Mutational analysis of a nanobody designed against a bacterial methyltransferase

A tryptophan on one of the target's strands offers a broad aromatic face to an incoming binder. The target is a bacterial protein annotated as 3-demethylubiquinone-9 3-methyltransferase, possibly a single domain of it, and the binder is a 117-residue nanobody. All structures and changes in binding described here are computed, not measured.

Target sequence: MVRHRSAGGRRVLTPPEYTDAVSLEIRCDTQKELDHYWNRLLAGGGREVQCGWLIDRYGVRWQVTPHMLYDLARGDDPEAARRAFTAMMSMVKLDVATLEAAARGD

Starting nanobody: QVQLVESGGGLVQPGGSLRLSCAASRSILNAYTAGWYRQAPGKERESVASHFSLFGTLYADSVKGRFTISRDNAKNTVYLQMNSLKPEDTAVYYCTTFSALYGEGSWGQGTQVTVSS

Folding the sequences together gives this model.
Amino acid sequence: MVRHRSAGGRRVLTPPEYTDAVSLEIRCDTQKELDHYWNRLLAGGGREVQCGWLIDRYGVRWQVTPHMLYDLARGDDPEAARRAFTAMMSMVKLDVATLEAAARGD
Amino acid sequence: QVQLVESGGGLVQPGGSLRLSCAASRSILNAYTAGWYRQAPGKERESVASHFSLFGTLYADSVKGRFTISRDNAKNTVYLQMNSLKPEDTAVYYCTTFSALYGEGSWGQGTQVTVSS
């Protein structure tokens, strides 16, 4: 939520600190695509966070997430999803091969 | 970083119930995830119940139907209602949250749950 404030008779627009409820999402089909967006969004002073999240140099939050996680969330195997999401909690940039191995129970 | 403090653990007989609380030092209204993990002696920490903003709520099969995760955003507190407790549920229970607003995700110090006759 953005709040507009006045200060000293002059209107000052202070951008709100972005939260996880206000973020941009990129759903990637391949690790190559995921790596591409990850690197491009960090360029110029972004920082990595966790679970596929990063903050770009302008303070915008991004989720760079592989499509297979959404497939797992909608699928019929909740234990596979739970294993993959547990593995995601230990990652910064998401690694598809690792998430797939976790889902399989490897 | 958010500080998390778990409470509500204790000793309980099989079939009993406990409600765990996890008080957060900052707002959890927009957290990407909030969840409960547990670690039994000599075992790895495992996910018990987690809510993800993108993916919904997931429970471990071993607790499904017996445990319910919930939260009170006004109190910045995450709960785990544990019913029909079994000796296998004995563990230290940890709360975790993650919001990109506060940097890396946080873990509490844990609260012991012991289920024995």
């Amino acid at each position: 939520m953005v709040r507009h404030r006045s200060a000293g008779g002059r209107r000052v627009l202070t951008p709100p600190e972005y939260t996880d409820a206000v973020s941009l999402e990129i759903r990637c089909d391949t690790q190559k695509e995921l790596d591409h967006y990850w690197n491009r969004l960090l360029a110029g002073g972004g920082r990595e966070v966790q679970c596929g999240w990063l903050i770009d140099r302008y303070g915008v939050r991004w989720q760079v997430t592989p499509h297979m996680l959404y497939d797992l969330a909608r699928g019929d195997d909740p234990e596979a999803a739970r294993r993959a999401f547990t593995a995601m909690m230990s990652m910064v940039k998401l690694d598809v091969a690792t998430l797939e191995a976790a889902a399989r129970g490897d | 970083q958010v500080q998390l403090v778990e409470s509500g653990g204790g000793l309980v007989q099989p079939g009993g119930s406990l409600r765990l609380s996890c008080a957060a030092s900052r707002s959890i209204l927009n957290a990407y995830t909030a969840g409960w993990y547990r670690q039994a002696p000599g075992k790895e920490r495992e996910s018990v119940a987690s809510h993800f903003s993108l993916f919904g709520t997931l429970y471990a099969d071993s607790v499904k139907g017996r445990f319910t995760i919930s939260r009170d955003n006004a109190k910045n507190t995450v709960y785990l209602q544990m019913n029909s407790l079994k000796p296998e549920d004995t563990a230290v229970y940890y709360c975790t949250t993650f919001s990109a607003l506060y940097g890396e995700g946080s873990w509490g110090q844990g609260t012991q749950v012991t289920v024995s006759s």

Both chains are numbered sequentially, without an antibody numbering scheme. The tryptophan, target Trp53, lies with Val49, Gln50 and Cys51 against the nanobody's CDR1 and CDR3 loops. CDR2 meets a largely hydrophobic helical surface that includes target Leu69, Tyr70, Phe85, Met88 and Met89, while the framework reaches target Glu79 and Arg82. Every mutation is made in the nanobody, and each trial is compared with the parent, the best design at that point.

1. Under Phe98→Asp + Gly105→Arg, predicted binding is far worse, and the starting design is kept. In CDR3, Phe98 lies against target Val49, Gln50, Cys51 and Trp53, and Gly105 makes a backbone hydrogen bond to Gln50. The variant has no reliable pose. Burying a carboxylate in place of the ring is probably costly, although the arginine may also contribute.

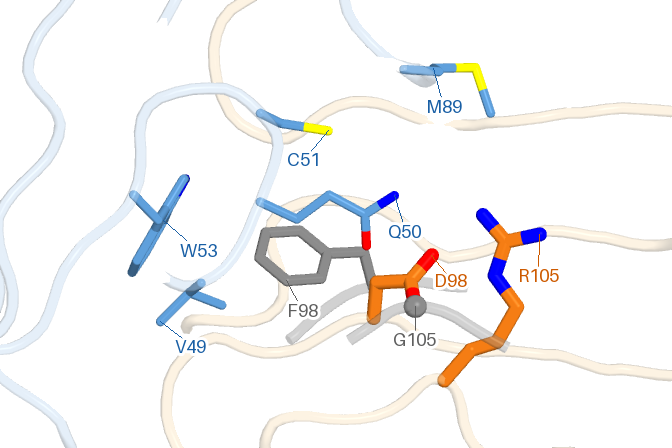
Phe98→Asp + Gly105→Arg near target Val49, Gln50, Cys51, Trp53 and Met89, with old side chains in gray, new ones in orange and target residues in blue. Here and below, any dashes link polar atoms that lie close in one sampled model; only those that persist from model to model count as bonds in the text.

2. Due to Tyr32→Phe + Leu101→Phe, the modelled interaction is reinforced, and this variant becomes the parent. CDR1 residue 32 keeps target Cys51, Trp53 and Met88 and adds Gln63, while giving up a backbone hydrogen bond to Asp20. Residue 101 in CDR3 leaves target Glu17 for Ala21, Val22, Ser23 and Arg61, and the neighbouring Ala100 shifts its backbone hydrogen bond from Asp20 to Arg61. The loops seem better seated on the strands, but the two contributions cannot be separated.

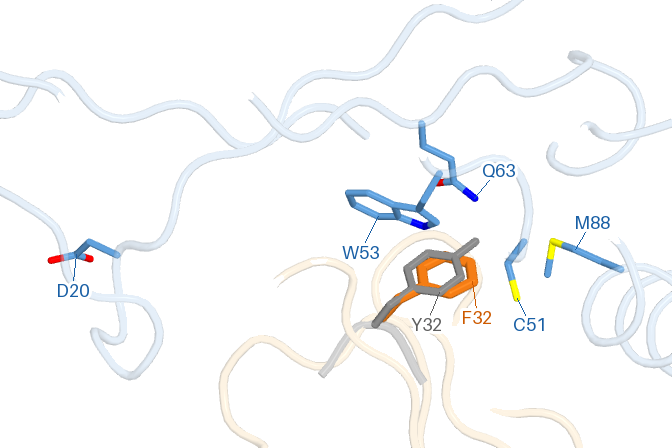
Tyr32→Phe with target Asp20, Cys51, Trp53, Gln63 and Met88.

3. With Leu54→Phe + Phe98→Tyr, the binder likely ranks far below the parent. Leu54 in CDR2 touches target Tyr70, whereas phenylalanine also reaches Glu25, Trp53 and Gln63. The pose shifts, however: Tyr98 retains only target Cys51, and the nanobody's Ser47 loses its backbone hydrogen bond to target Arg82. The added bulk may be displacing established contacts.

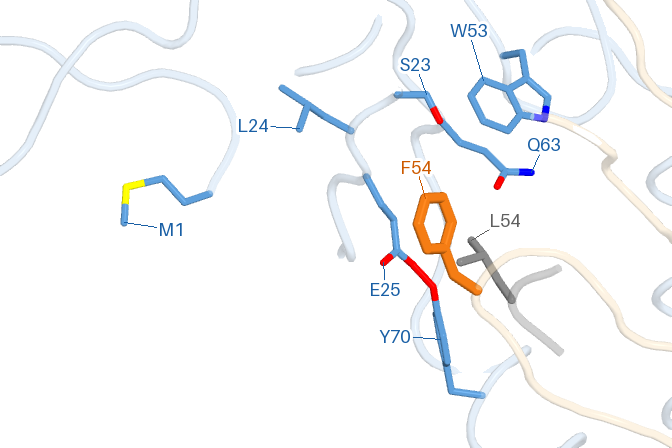
Leu54→Phe with target Glu25, Trp53, Gln63 and Tyr70.

4. Per the model, Ala100→Leu + Phe101→Ile probably impairs recognition of the target severely. The parent's Ala100 fits against target Trp53 and Arg61, with Phe101 alongside on Ala21 through Ser23. No dependable placement emerges for the variant. Leucine may crowd the alanine's space, or the β-branched isoleucine may disturb the loop.

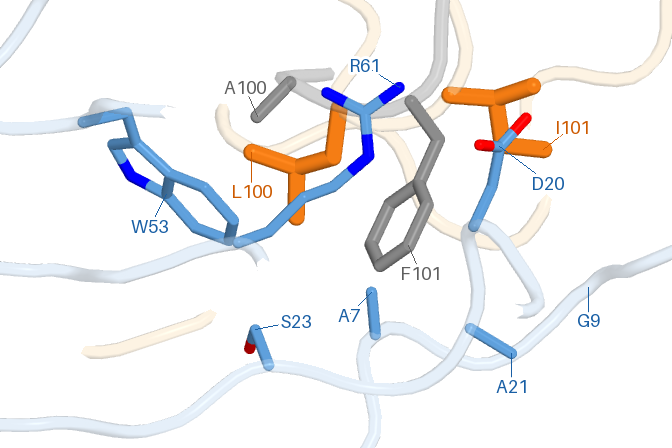
Ala100→Leu + Phe101→Ile near target Ala21, Ser23, Trp53 and Arg61.

5. Under Asn30→Ile + Phe52→Ile + Phe55→Trp + Leu58→Tyr, binding is expected to be much worse. Asn30 only grazes target Ala21, but the other residues form the hydrophobic face of CDR2, surrounding target Phe85 and extending to Leu69, Tyr70, Met88 and Met89. The complex can no longer be placed with confidence. Reshaping all three together probably spoils their fit, even though they remain largely nonpolar.

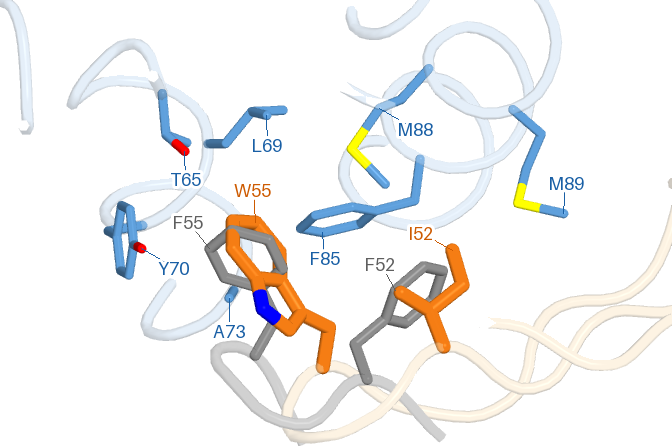
Phe52→Ile + Phe55→Trp near target Leu69, Tyr70, Phe85, Met88 and Met89.

6. Due to Phe52→Met + Phe98→Asn + Ala100→Phe + Gly103→Trp, the predicted interaction is badly undermined, leaving no trustworthy pose. Rings are removed from target Phe85 and the Cys51–Trp53 patch, and others are inserted where small residues approach target Arg61 and Val49. Both lost packing and crowding are plausible causes.

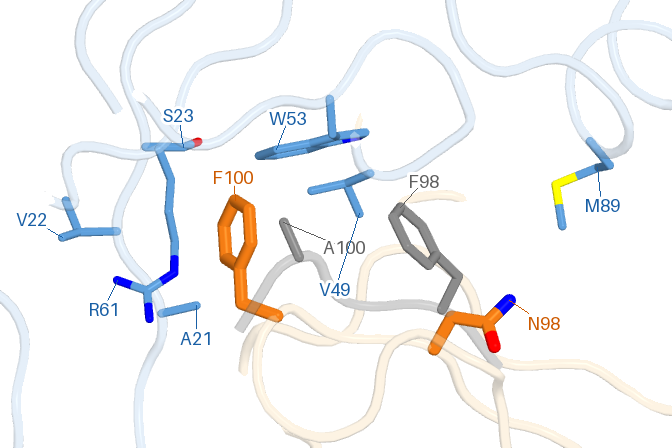
Phe98→Asn + Ala100→Phe near target Val49, Trp53 and Arg61.

7. With Phe32→His, the binder is predicted to fall well below the parent. Histidine keeps target Trp53 but loses Cys51, Gln63 and Met88, and the nanobody's backbone hydrogen bonds to Arg82 and Gln50 also disappear. As this is the only mutation, the result suggests that a smaller, more polar ring cannot fill this sulfur-containing, mostly nonpolar pocket.

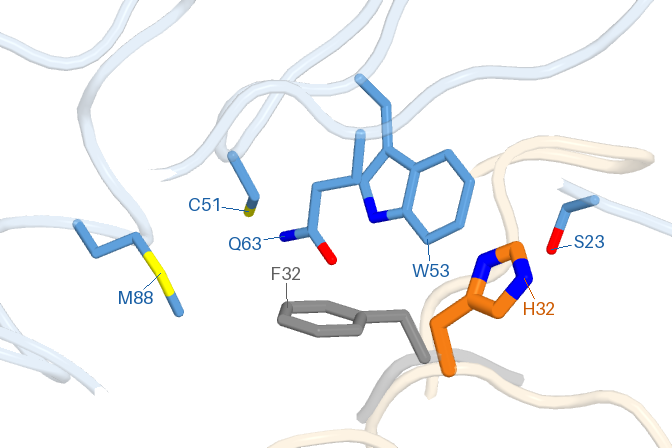
Phe32→His with target Cys51, Trp53, Gln63 and Met88.

8. Per the model, Ser27→Asp + Phe55→Pro probably weakens recognition greatly. Ser27 in CDR1 has no stable contact, whereas Phe55 spans target Leu69, Tyr70, Ala73, Phe85 and Met88. The variant's position on the target is uncertain. Proline is the likelier cause, since it both removes the aromatic ring and constrains the CDR2 backbone.

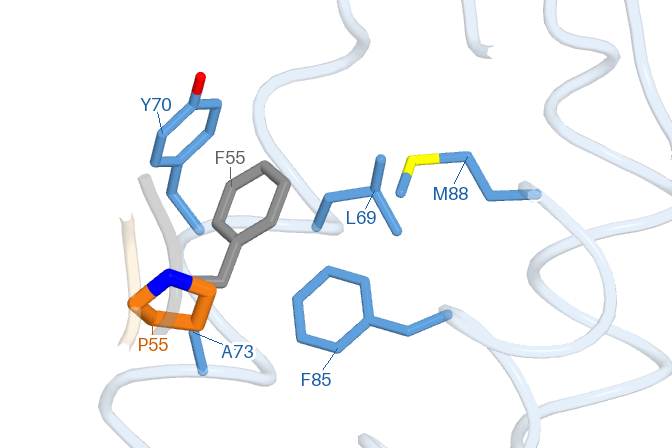
Phe55→Pro near target Leu69, Tyr70, Ala73, Phe85 and Met88.

9. Under Leu29→Gly + Phe32→Leu + Phe55→Gln + Phe101→Asn, computed binding is far poorer, and no convincing complex forms. Leu29 makes no lasting contact, but each CDR loses a ring, from target Trp53, Phe85 and the Ala21–Ser23 stretch respectively. Smaller or polar replacements presumably cover too little nonpolar surface, though no single mutation can be blamed.

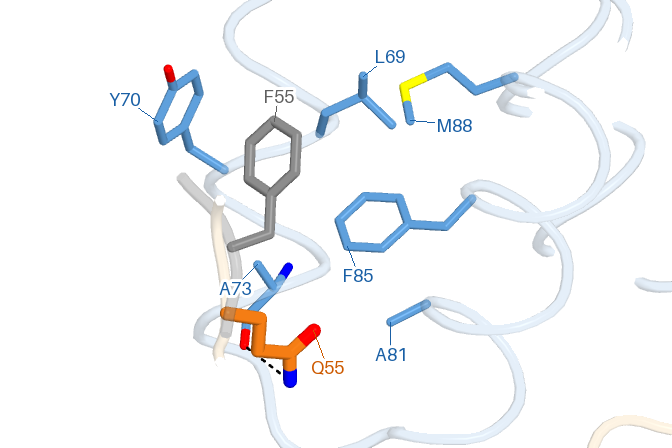
Phe55→Gln near target Leu69, Tyr70, Ala73, Phe85 and Met88.

10. Due to Ser27→Leu + Phe52→Tyr + Tyr59→Trp + Glu104→Gly, the modelled interaction is greatly weakened. Residue 27 stays clear of the target, and residue 104 loses a faint contact with Gln50. Tyr52 keeps target Phe85 and Met88 but loses Met89. Trp59 gains a backbone hydrogen bond to target Arg82, yet the pose shifts and framework residues Ser47 and Ala60 both release that arginine. The hydroxyl at 52 or the larger ring at 59 may force this movement.

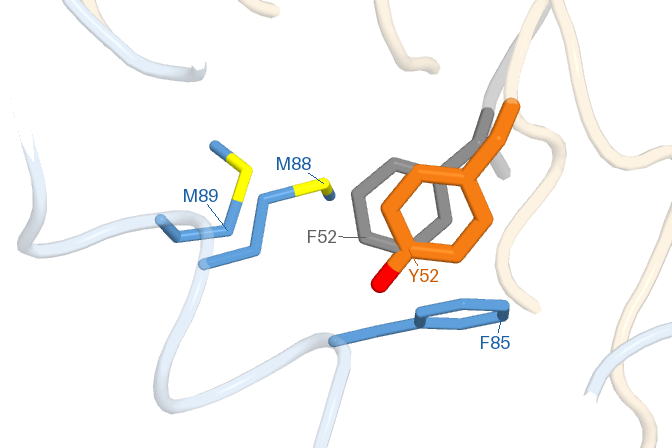
Phe52→Tyr with target Phe85, Met88 and Met89.

11. With Ser27→Gly + Leu58→Ser, the binder likely ranks far beneath the parent. Residue 27 again makes no steady contact. Leu58 rests on target Ala81 and Phe85, whereas serine only brushes Arg82 and Phe85. Loss of hydrophobic cover on this helix is the simplest explanation, although glycine could also loosen CDR1.

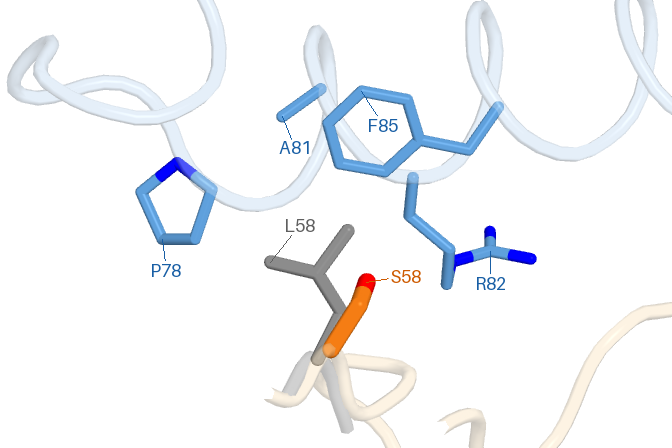
Leu58→Ser with target Ala81, Arg82 and Phe85.

12. Per the model, Ser53→Thr + Leu58→Phe + Ala100→Pro + Gly105→Leu probably enhances recognition, and all four pass into the new parent. The nanobody's residue 53 stays out of contact. Phe58 adds target Ala73 and Arg82 to Ala81 and Phe85. Pro100 preserves the alanine's contacts and may stiffen CDR3, while Leu105 retains the bond to target Gln50 and reaches Met89. Elsewhere, nanobody Tyr37 meets target Thr86, Leu54 leaves Tyr70, and Phe55 leaves Met88. Wider coverage of the helices could explain the gain, but no mutation is isolated.

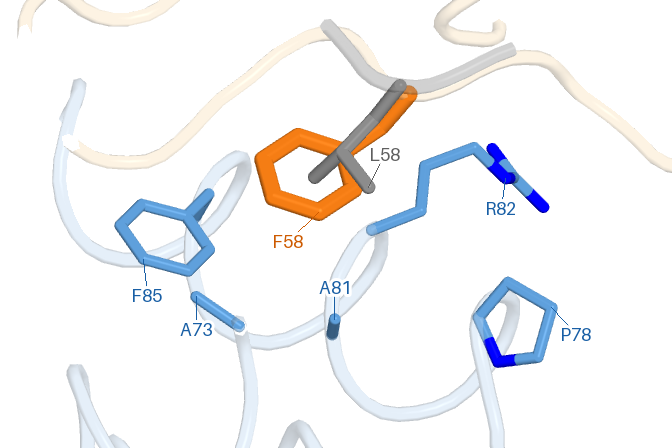
Leu58→Phe with target Ala73, Ala81, Arg82 and Phe85.

13. Under Leu29→Val + Phe52→His + Phe55→Pro + Leu105→Ile, predicted binding is much worse. Residue 29 remains off the interface. His52 loses target Met88 and Met89, Pro55 loses Leu69 and Tyr70, and Ile105 still touches Gln50 and Met89 but lacks the hydrogen bond. Both CDR2 replacements still meet target Phe85, suggesting that the surface around it must also be covered.

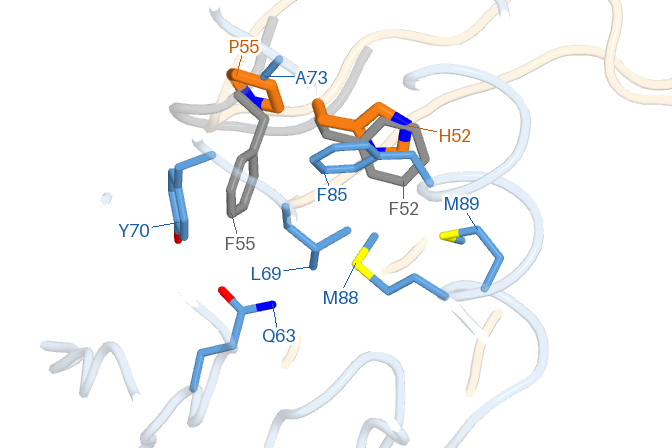
Phe52→His + Phe55→Pro with target Leu69, Tyr70, Phe85, Met88 and Met89.

14. Due to Phe32→Tyr + Pro100→Ser, the computed interaction is strongly undermined. The restored tyrosine keeps target Cys51, Trp53 and Met88 but loses Gln63, and Ser100 still touches Trp53 and hydrogen bonds to Arg61. Nanobody Tyr37 leaves target Thr86. These modest changes hardly explain so large a drop; a poorly accommodated hydroxyl or a more flexible CDR3 may contribute.

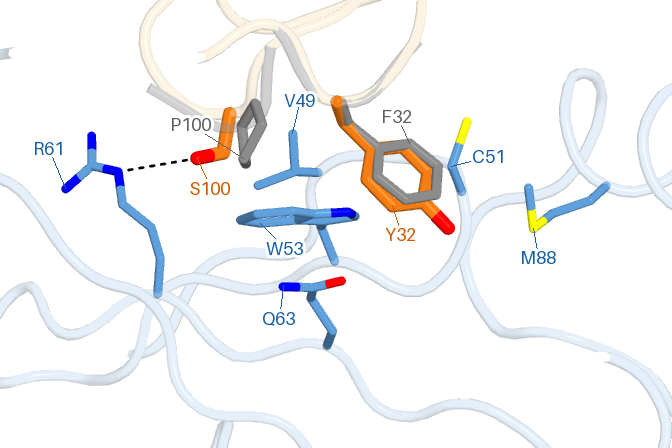
Phe32→Tyr + Pro100→Ser with target Cys51, Trp53, Arg61, Gln63 and Met88.

15. With Leu54→Gly, the binder likely ranks above the parent and replaces it. The leucine no longer has a steady contact, glycine only skims target Tyr70, and nanobody Tyr37 loses target Thr86. The contacts therefore do not account for the gain. Glycine may relieve strain in CDR2 or remove unhelpful bulk, which would also fit the result with phenylalanine in trial 3.

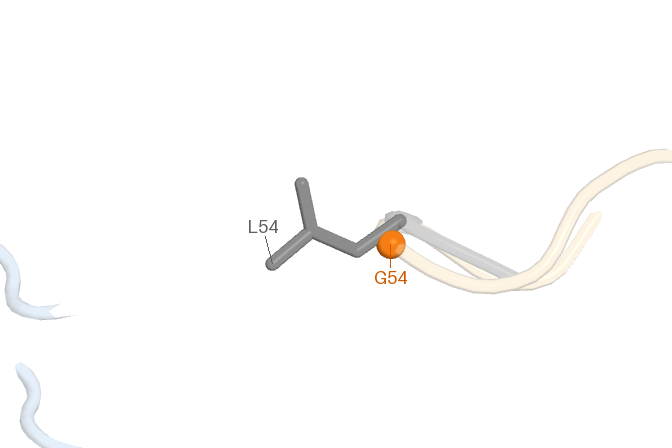
Leu54→Gly, with no target residue near enough to be drawn.

16. Per the model, Phe32→Gln probably impairs recognition sharply. Like histidine, glutamine retains only target Trp53, losing Cys51, Gln63 and Met88. These two single substitutions, made in different parents, both point to a preference for a nonpolar ring that spans the pocket.

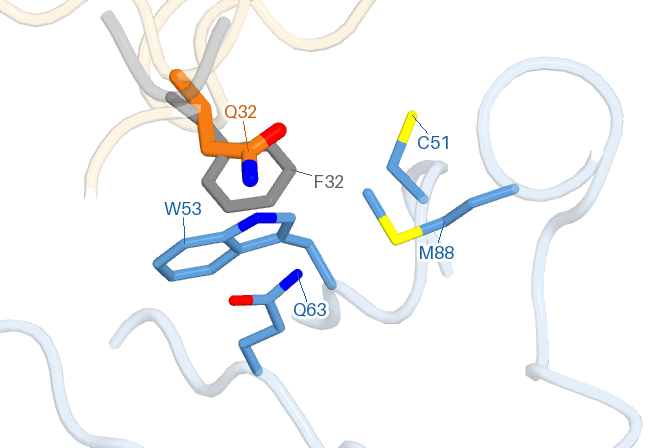
Phe32→Gln with target Cys51, Trp53, Gln63 and Met88.

17. Under Phe58→Trp + Tyr59→Phe + Thr96→Pro + Phe98→Asp, binding is predicted to be far worse, with no settled pose. Tyr59 and Thr96 touch the target only lightly, but Phe58 covers Ala81 and Phe85, and Phe98 covers the Val49–Trp53 stretch. Aspartate again seems ill suited to that patch, although tryptophan may be too large and proline may distort the base of CDR3.

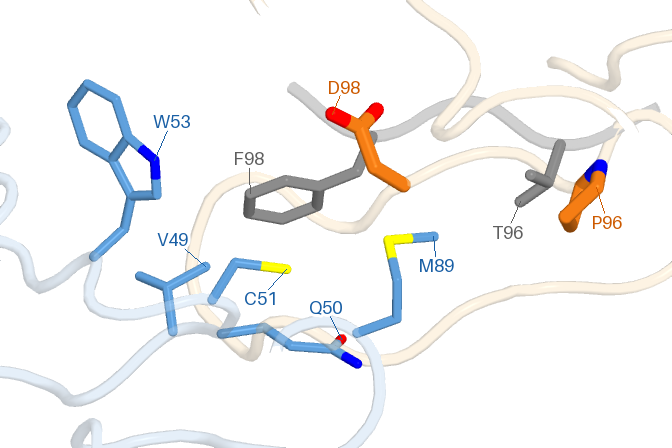
Thr96→Pro + Phe98→Asp, overlaid on the parent's pose, near target Val49, Cys51, Trp53 and Met89.

18. After Asn30→Tyr, the modelled interaction is essentially undisturbed, and the parent is retained. Asparagine scarcely reaches target Ala21, whereas tyrosine lies against Thr19 and Ala21 and hydrogen bonds to the backbone of Thr19 and Asp20. At this edge of the site, the new bonds may merely replace bonds to water.

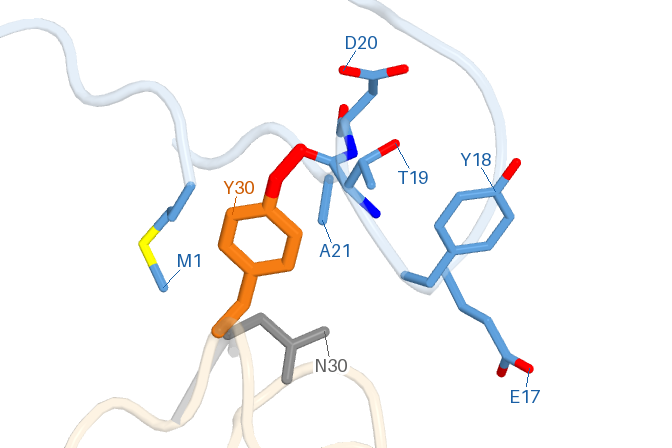
Asn30→Tyr with target Thr19, Asp20 and Ala21.

19. With Phe101→His, the binder likely ranks alongside the parent, which stays in place. Histidine keeps target Arg61 but loses Ala21, Val22 and Ser23. That packing thus appears dispensable in this parent, in contrast to the packing lost when histidine replaces Phe32.

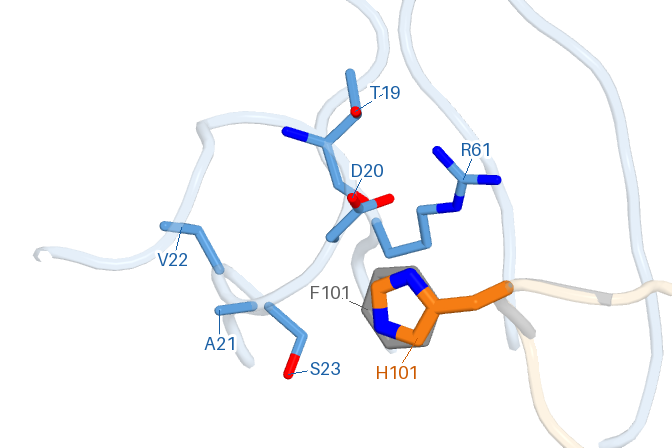
Phe101→His with target Ala21, Val22, Ser23 and Arg61.

The best design overall comes from trial 15 and carries Tyr32→Phe + Ser53→Thr + Leu54→Gly + Leu58→Phe + Ala100→Pro + Leu101→Phe + Gly105→Leu. It is predicted to bind far better than the starting nanobody, through a confidently modelled interface.

Final nanobody: QVQLVESGGGLVQPGGSLRLSCAASRSILNAFTAGWYRQAPGKERESVASHFTGFGTFYADSVKGRFTISRDNAKNTVYLQMNSLKPEDTAVYYCTTFSPFYGELSWGQGTQVTVSS

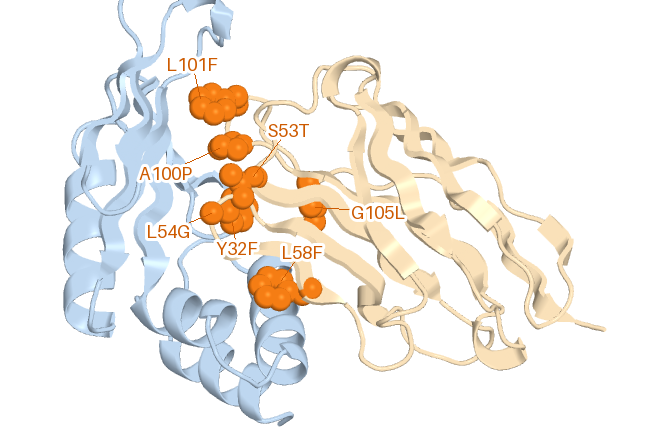
The final complex, with the target in pale blue, the nanobody in pale orange and side chains that differ from the start as orange spheres.

The predictions favor a binder that covers two adjoining patches of this target with nonpolar rings. On the strands, nanobody Phe32 and Phe98 share target Cys51 and Trp53, with a compact Pro100 against Trp53 and Arg61. On the helices, Phe52, Phe55 and Phe58 surround target Phe85, and Thr33 and Leu105 join Phe52 on Met89. The framework adds a backbone hydrogen bond from Ser47 to target Arg82 and another from Asp61 to Glu79, the latter despite their like charges.

The clearest preferences, resting on single mutations, are phenylalanine over histidine or glutamine at position 32 and glycine over leucine at 54. Position 30 tolerates tyrosine and position 101 histidine, without predicted gain. Evidence elsewhere comes from combined mutations, but it argues against polar or charged residues at 52, 55, 58 and 98, proline at 55, and bulky side chains at 54 and 100. Even an added hydroxyl on Phe32, Phe52 or Phe98 accompanies weaker predicted binding, so the model favors plain, closely fitting phenylalanines at the centre of the interface.